# A two-helix minibinder against a phosphotransferase IIA component

The starting design is a 74-residue minibinder, two helices joined by a short loop. It lies along a helical face of its target, the bacterial N,N'-diacetylchitobiose-specific phosphotransferase enzyme IIA component. Every structure and binding outcome described here is computed rather than measured.

Target sequence: MSMEETIMTLVVKSGQARSAAYEALGEAKQGRFEEAQKKMQESAQWVMEAHDIQTELLVMEARGEMDQISLIGVHAQDHLMDCMLARELITEMIELYRALSHKKDKEDGQ

Starting binder: SRRRRRRRRALLAILRSRLRAAQPLLGAVEELLEEVENSGDDDEEGERLVRQARQLRQVVRQRIEELEALIAAA

The predicted pose of the binder on its target:
């Protein structure tokens, strides 16, 4: 895979991971927490694939196949880091939606 | 110089992309906070949920403010 293809693939897989996490948040807003968990697992799989691509890019740099760090390459790796931050925050938001749902169930049952 | 202008434009594009990525998180956490506040509960659990949602909002707001400051300095 060329350096340019590797960079583009990293951006795409990071985007897929982020999109799945937001879908999980949407499920949690609707009270569908099992579906939210499945979507977060899908997101985690995309993160694993993106991480493999990031490793491939680092190997290219170590082999001297990249003469200089490219701003495009740095931007692509930044997409993965943004995705991981988003996933951390979304995980906490889902837990708050879960706690809110549990609280509403107690009030209704009383 | 032309080289300096190209680097500044590339940096701004990266920073604006990061800011665009942060905006949906702010919307999402503000929506969560509204739902928690609208629950109307005054007990300790309700107050804890509000505090946690406000903490998440502050984390996202600080990220956005940092990005805006970097953009303004570029």
């Amino acid at each position: 895979m060329s350096m340019e293809e590797t960079i583009m693939t990293l951006v795409v897989k990071s985007g897929q991971a982020r999109s799945a996490a937001y879908e999980a948040l949407g499920e949690a807003k609707q009270g569908r927490f099992e579906e939210a968990q499945k979507k977060m697992q899908e997101s985690a799989q995309w993160v694993m694939e993106a991480h493999d691509i990031q490793t491939e890019l680092l190997v290219m740099e170590a082999r001297g196949e990249m003469d200089q760090i490219s701003l495009i390459g740095v931007h692509a790796q930044d997409h993965l880091m943004d995705c991981m931050l988003a996933r951390e925050l979304i995980t906490e938001m889902i837990e708050l939606y879960r706690a809110l749902s549990h609280k509403k169930d107690k009030e209704d049952g009383q | 110089s032309r080289r300096r202008r190209r680097r500044r434009r590339a940096l701004l594009a990266i920073l604006r992309s990061r800011l665009r990525a942060a905006q949906p998180l702010l919307g999402a956490v503000e929506e969560l906070l509204e739902e928690v506040e609208n629950s109307g509960d005054d007990d300790e659990e309700g107050e804890r949920l509000v505090r946690q949602a406000r903490q998440l909002r502050q984390v996202v707001r600080q990220r956005i403010e940092e990005l805006e400051a970097l953009i303004a300095a570029a």

At one end, the binder's R18 and R63 form salt bridges with the target's D78 and D82. In the middle, the binder's L25, V29, L32 and L56 cover a largely hydrophobic stretch that includes the target's A86, M93, L96 and Y97. At the other end, the loop residues D41 and D43 pair with the target's K103.

All mutations are in the binder. Each mutant is built on, and compared with, the working design, meaning the best one so far.

## The central surface and the loop

Consider L25→S. Relative to the starting design, predicted affinity is lowered. The leucine on helix 1 rests against the target's Y22 and A86, whereas serine gives up that packing and hydrogen-bonds to Y22. The binder's V60 picks up the target's L89, but the lost hydrophobic bulk seems to matter more.

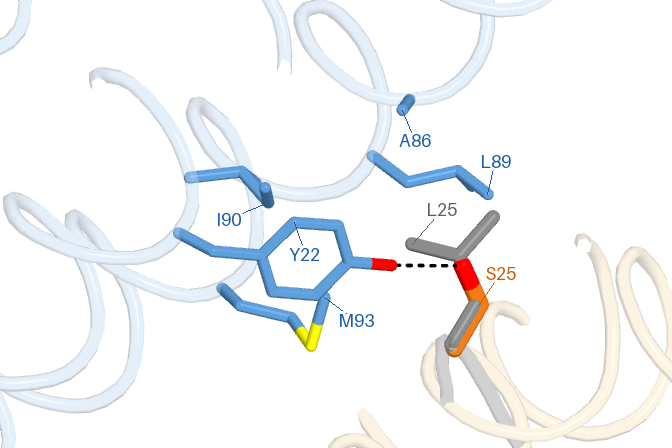
L25→S near the target's Y22, A86 and L89, with the old side chain in gray, the new one in orange and target residues in blue. Throughout, dashed lines are the polar contacts of just the one model drawn; only those that persist from model to model count as bonds in the text.

A53→L renders the binder far less sticky in the prediction. The alanine on helix 2 only grazes the target's L96, and with leucine there is no reliable bound structure. There may be no room for a larger side chain, though no contacts are available to confirm it.

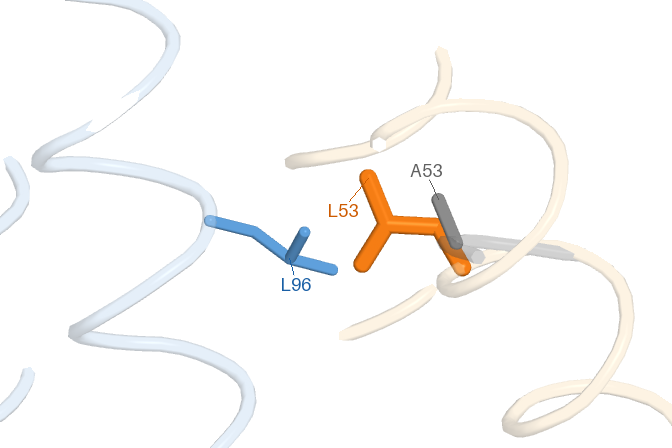
A53→L, laid onto the earlier design's pose, beside the target's L96.

D41→H/E45→D is predicted to preserve affinity. In the loop, histidine gives up aspartate's salt bridge to the target's K103, but replaces an unfavorable approach to the target's E107 with a hydrogen bond. Position 45 loses contacts that were already faint. The gains and losses may cancel, and the mutations are not kept.

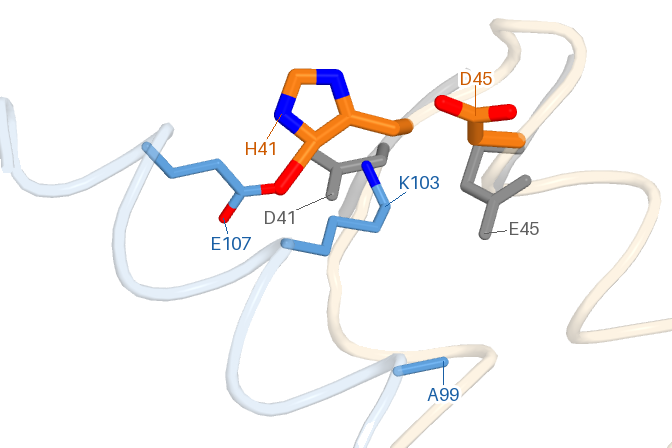
D41→H/E45→D with the target's A99, K103 and E107.

Next, Q52→F versus the working design: the mutant is expected to bind more weakly. Glutamine on helix 2 lies against the target's L96, and phenylalanine keeps that contact while reaching the target's E92. An aromatic ring may be a poor neighbor for that carboxylate, so the added contact need not be a useful one.

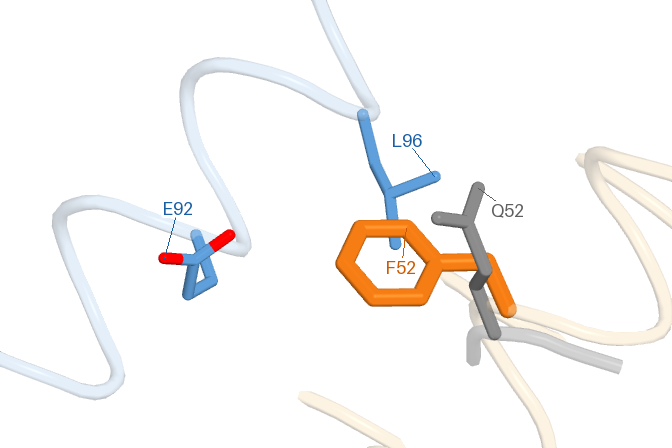
Q52→F beside the target's E92 and L96.

## The target's acidic patch

Introduced into the working design, I14→L/R18→Y/P24→F/Q52→L produces a large loss in predicted binding. The original residues touch the target's H75, D78, Y22 and L96, respectively, and the mutant cannot be placed with confidence. Losing the salt bridge to D78 is one possible cause, but the mutations cannot be judged separately.

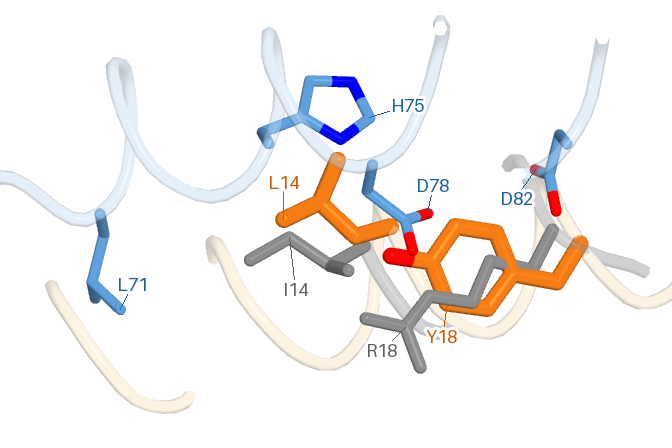
R18→Y and I14→L, laid onto the earlier design's pose, near the target's H75, D78 and D82.

Consider R18→Y/E45→S. Predicted affinity falls sharply. Tyrosine lies against the target's D78 and D82 and hydrogen-bonds to D78, but cannot replace arginine's charge. Position 45 is marginal both before and after, which makes the lost salt bridge the likelier cause.

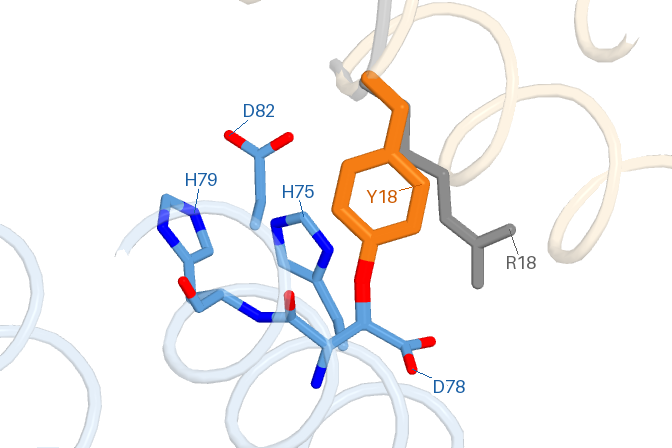
R18→Y among the target's H75, D78, H79 and D82.

R18→K makes the binder stickier in the model. Lysine keeps the salt bridge to the target's D78 and adds one to D82, while the binder's E31 and E45 settle against the target's K29 and K103. A positive charge shared between the aspartates plausibly helps, though the gain may also come from those distant adjustments. This mutant becomes the working design.

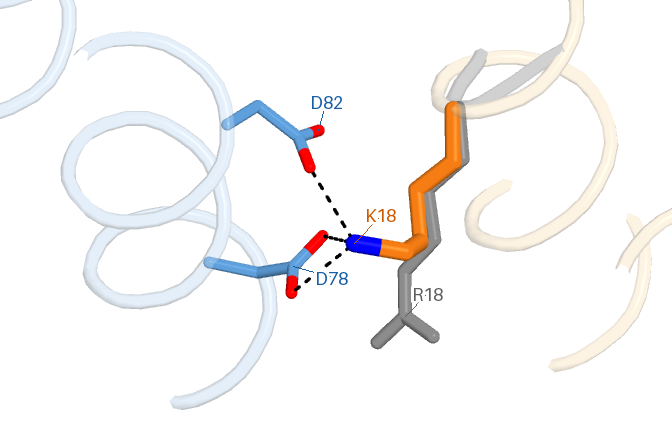
R18→K with the target's D78 and D82.

## Helix 1, from the target's Y97 back to A86

E35→I/V36→L is predicted to leave affinity about where it was. The old residues, late in helix 1, only brush the target. Isoleucine now packs against the target's Y97 and leucine against its L100, but extra hydrophobic contact here appears to add little. Neither is carried forward.

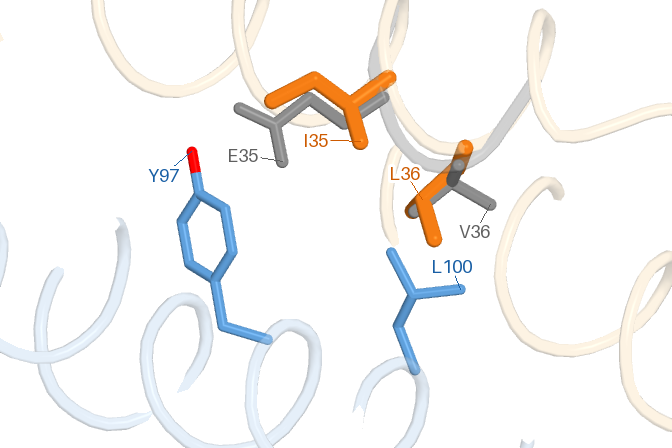
E35→I/V36→L beside the target's Y97 and L100.

Now S17→L/E31→Y/V36→W/E45→Y versus the working design: the mutant is predicted to bind far more weakly. It removes E31's salt bridge to the target's K29, replaces E45 beside the target's K103, and enlarges residues that had hardly reached the target. Crowding or the lost charges could be responsible, but no dependable pose emerges to settle it.

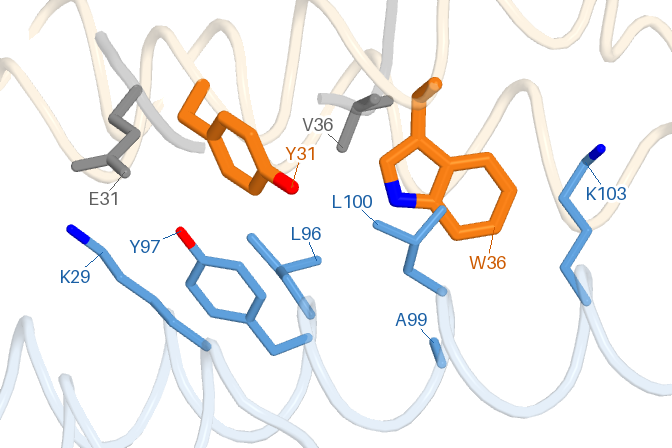
V36→W and E31→Y near the target's K29, L96, Y97 and L100.

Introduced together, L11→T/L32→T/E35→D/S39→E produce a gain in predicted binding. T32 keeps leucine's contacts with the target's M93, L96 and Y97 and adds a hydrogen bond to Y97. D35 also hydrogen-bonds to that tyrosine, E39 rests on the target's L100, and position 11 stays out of the interface.

Farther away, the binder's A21, L25 and L49 gain contact with the target's D82, L89 and L96, respectively, while L25 stops packing against Y22. This suggests the binder sits a little differently, although no single mutation can take the credit. All four enter the working design.

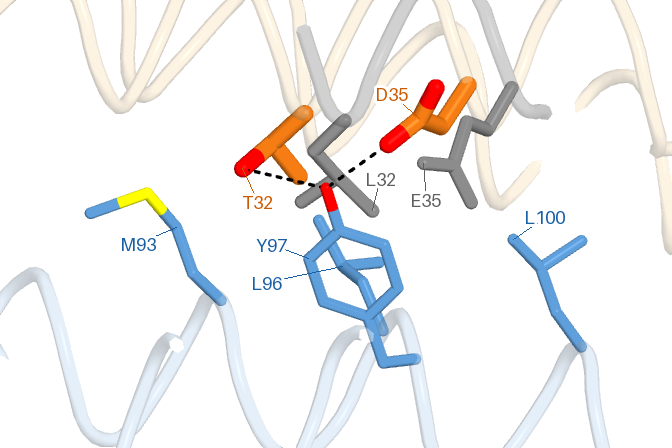
L32→T and E35→D with the target's M93, L96, Y97 and L100.

Consider L25→F. The computed affinity is greatly lowered. Leucine fits against the target's A86 and L89, and phenylalanine extends to its Y22 and I90 as well. The binder's E39 gains a salt bridge to the target's K104, but A21 and D41 lose their packing on the target's D82 and K103. The ring may be nudging the binder out of place. Taken with the serine mutant, this suggests a site that suits a medium-sized hydrophobic residue.

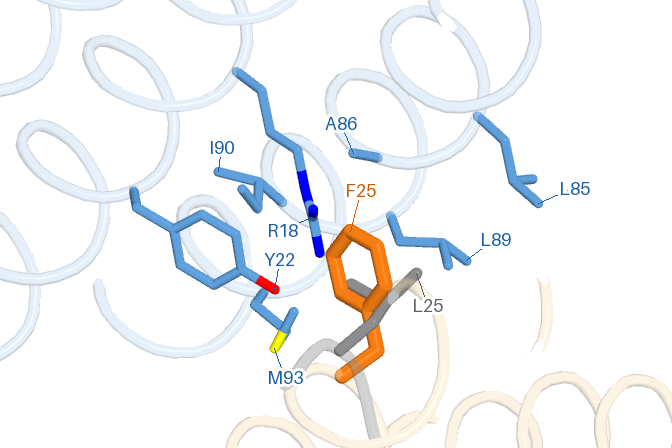
L25→F among the target's Y22, A86, L89 and I90.

## The target's H79 and D82, and the surface around Y97

R7→Y/A21→E/E31→A/T32→N leaves the binder about as sticky in the prediction. Y7 reaches the target's L71 as the binder's A10 leaves it. E21 hydrogen-bonds to the target's H79 but brings a negative charge close to D82. A31 gives up the salt bridge to the target's K29, and N32 loses both the L96 contact and the hydrogen bond to Y97. These changes may offset each other, and none is kept.

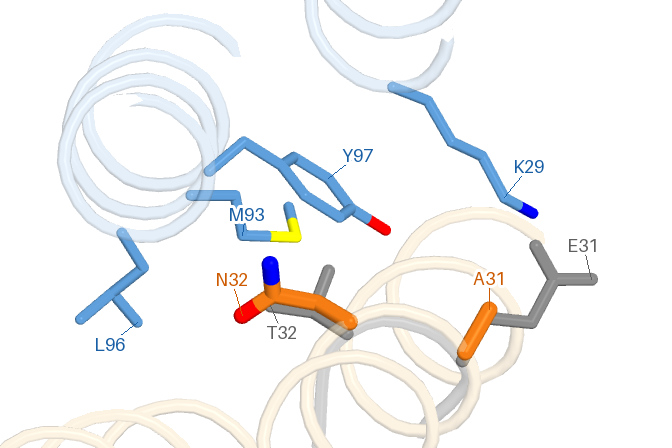
T32→N and E31→A near the target's K29, M93, L96 and Y97.

A21→E/G46→I is predicted to reduce affinity steeply. E21 again hydrogen-bonds to the target's H79 and sits close to the like-charged D82. At the start of helix 2, isoleucine presses on the target's A99 and K103, where glycine scarcely touched. Contacts around the loop rearrange, and the binder's T32 loses its hydrogen bond to Y97. Since the previous mutant tolerated E21, suspicion falls on the bulk at 46, or on the combination.

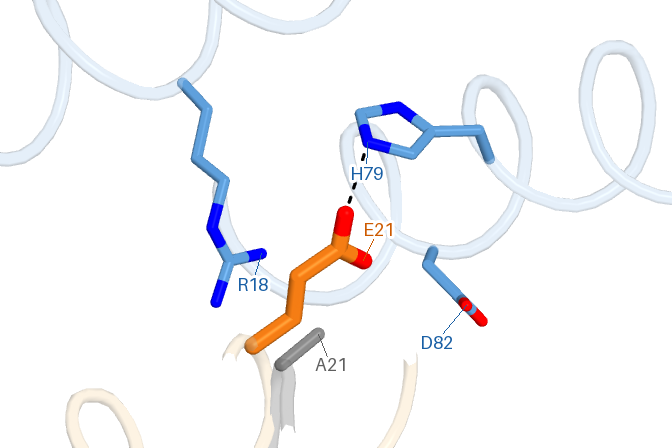
A21→E with the target's R18, H79 and D82.

So, T32→V versus the working design: the two are expected to bind about the same. Valine has nearly threonine's shape and keeps its contacts with the target's M93, L96 and Y97, but has no hydroxyl for Y97. That hydrogen bond therefore looks dispensable. The working design retains threonine.

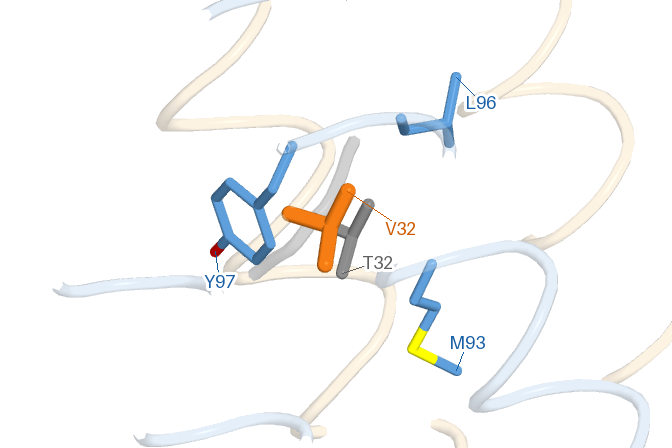
T32→V against the target's M93, L96 and Y97.

Introduced into the working design, K18→R/E39→N/D41→E/L56→S produces no net change in predicted binding. Arginine now bridges the target's D78 and D82 just as lysine does, so that ability is not unique to lysine. N39 stays on the target's L100, and E41 touches K103 without a salt bridge. S56 trades packing on the target's E92 and M93 for a hydrogen bond to E92. The set is tolerated but not carried forward.

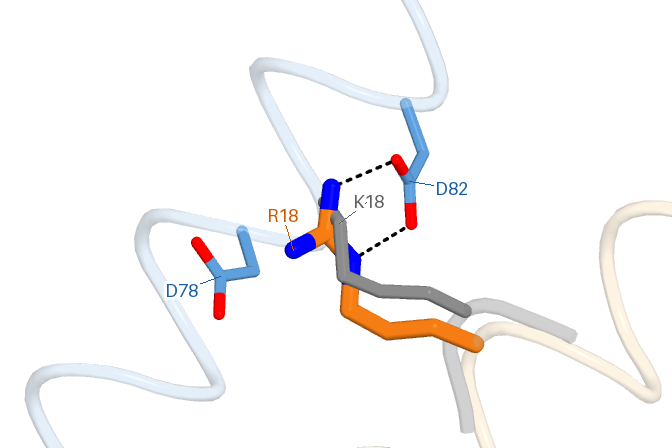
K18→R with the target's D78 and D82.

Consider I14→G/A21→R. Predicted affinity is raised. Glycine gives up isoleucine's contact with the target's H75. Where alanine simply touched the target's D82, arginine forms a salt bridge with it, hydrogen-bonds to H79 and lies against the target's own R18. The binder's K18 lets go of D82 but keeps D78, and V59 meets the target's L89. Giving each aspartate a positive partner on helix 1 is a plausible explanation, although glycine's part is not tested separately. Both mutations join the working design.

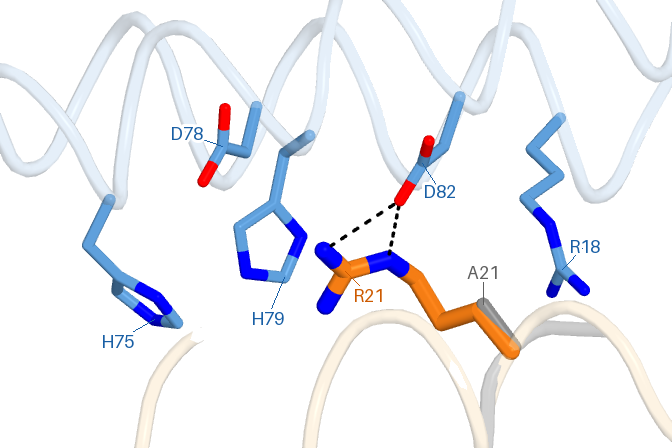
A21→R among the target's R18, H79 and D82.

D35→F/E45→K is predicted to preserve affinity. Phenylalanine exchanges the hydrogen bond to the target's Y97 for packing across Y97 and L100. Lysine leaves the target's K103 and hydrogen-bonds to the backbone of A99, while the binder's V36 replaces E39 against L100. These look like even trades, and neither mutation is kept.

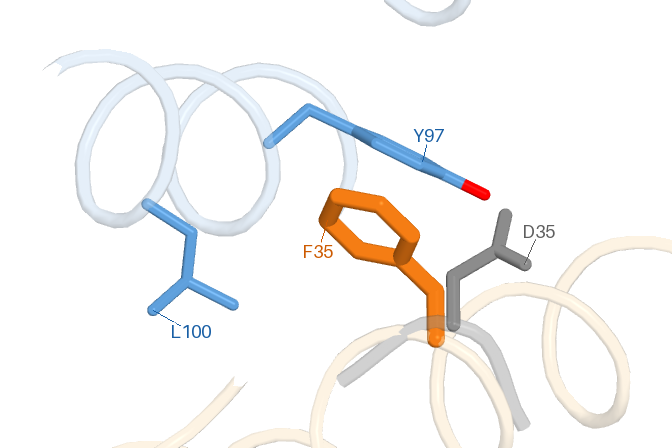
D35→F beside the target's Y97 and L100.

## The whole interface

The best design overall carries L11→T/I14→G/R18→K/A21→R/L32→T/E35→D/S39→E. It is predicted to bind far better than the starting design, and its interface is modelled with confidence.

Final binder: SRRRRRRRRATLAGLRSKLRRAQPLLGAVEETLEDVENEGDDDEEGERLVRQARQLRQVVRQRIEELEALIAAA

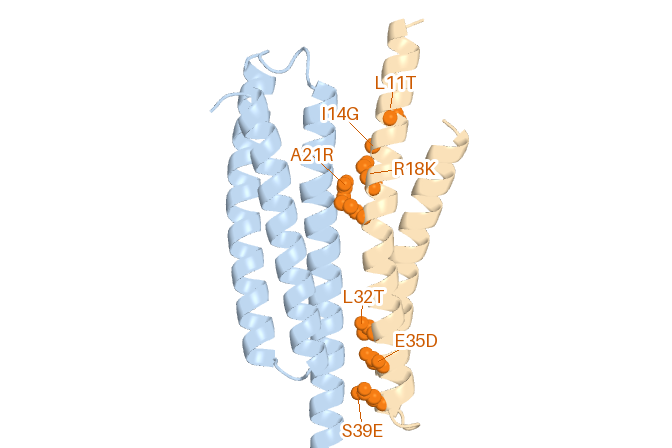
The final complex, with the target in pale blue, the binder in pale orange and side chains that differ from the start as orange spheres.

The predictions favor positive charge facing the target's D78 and D82. Lysine or arginine serves at binder position 18, with lysine ahead in the one direct comparison, and the best design adds R21 alongside R63. In the middle, they favor leucine at 25 against the target's A86 and L89, and accept threonine or valine at 32 against M93, L96 and Y97. The binder's V29, L49 and V59 extend this hydrophobic surface, though they were never varied.

Positions 35, 39, 41 and 45, near the target's Y97, L100 and K103, look more forgiving. The predictions argue against losing the charge at 18, putting serine or phenylalanine at 25, or placing phenylalanine at 52. They also favor keeping position 53 small, and probably 46 too: added bulk can touch more of this target and still lower predicted affinity.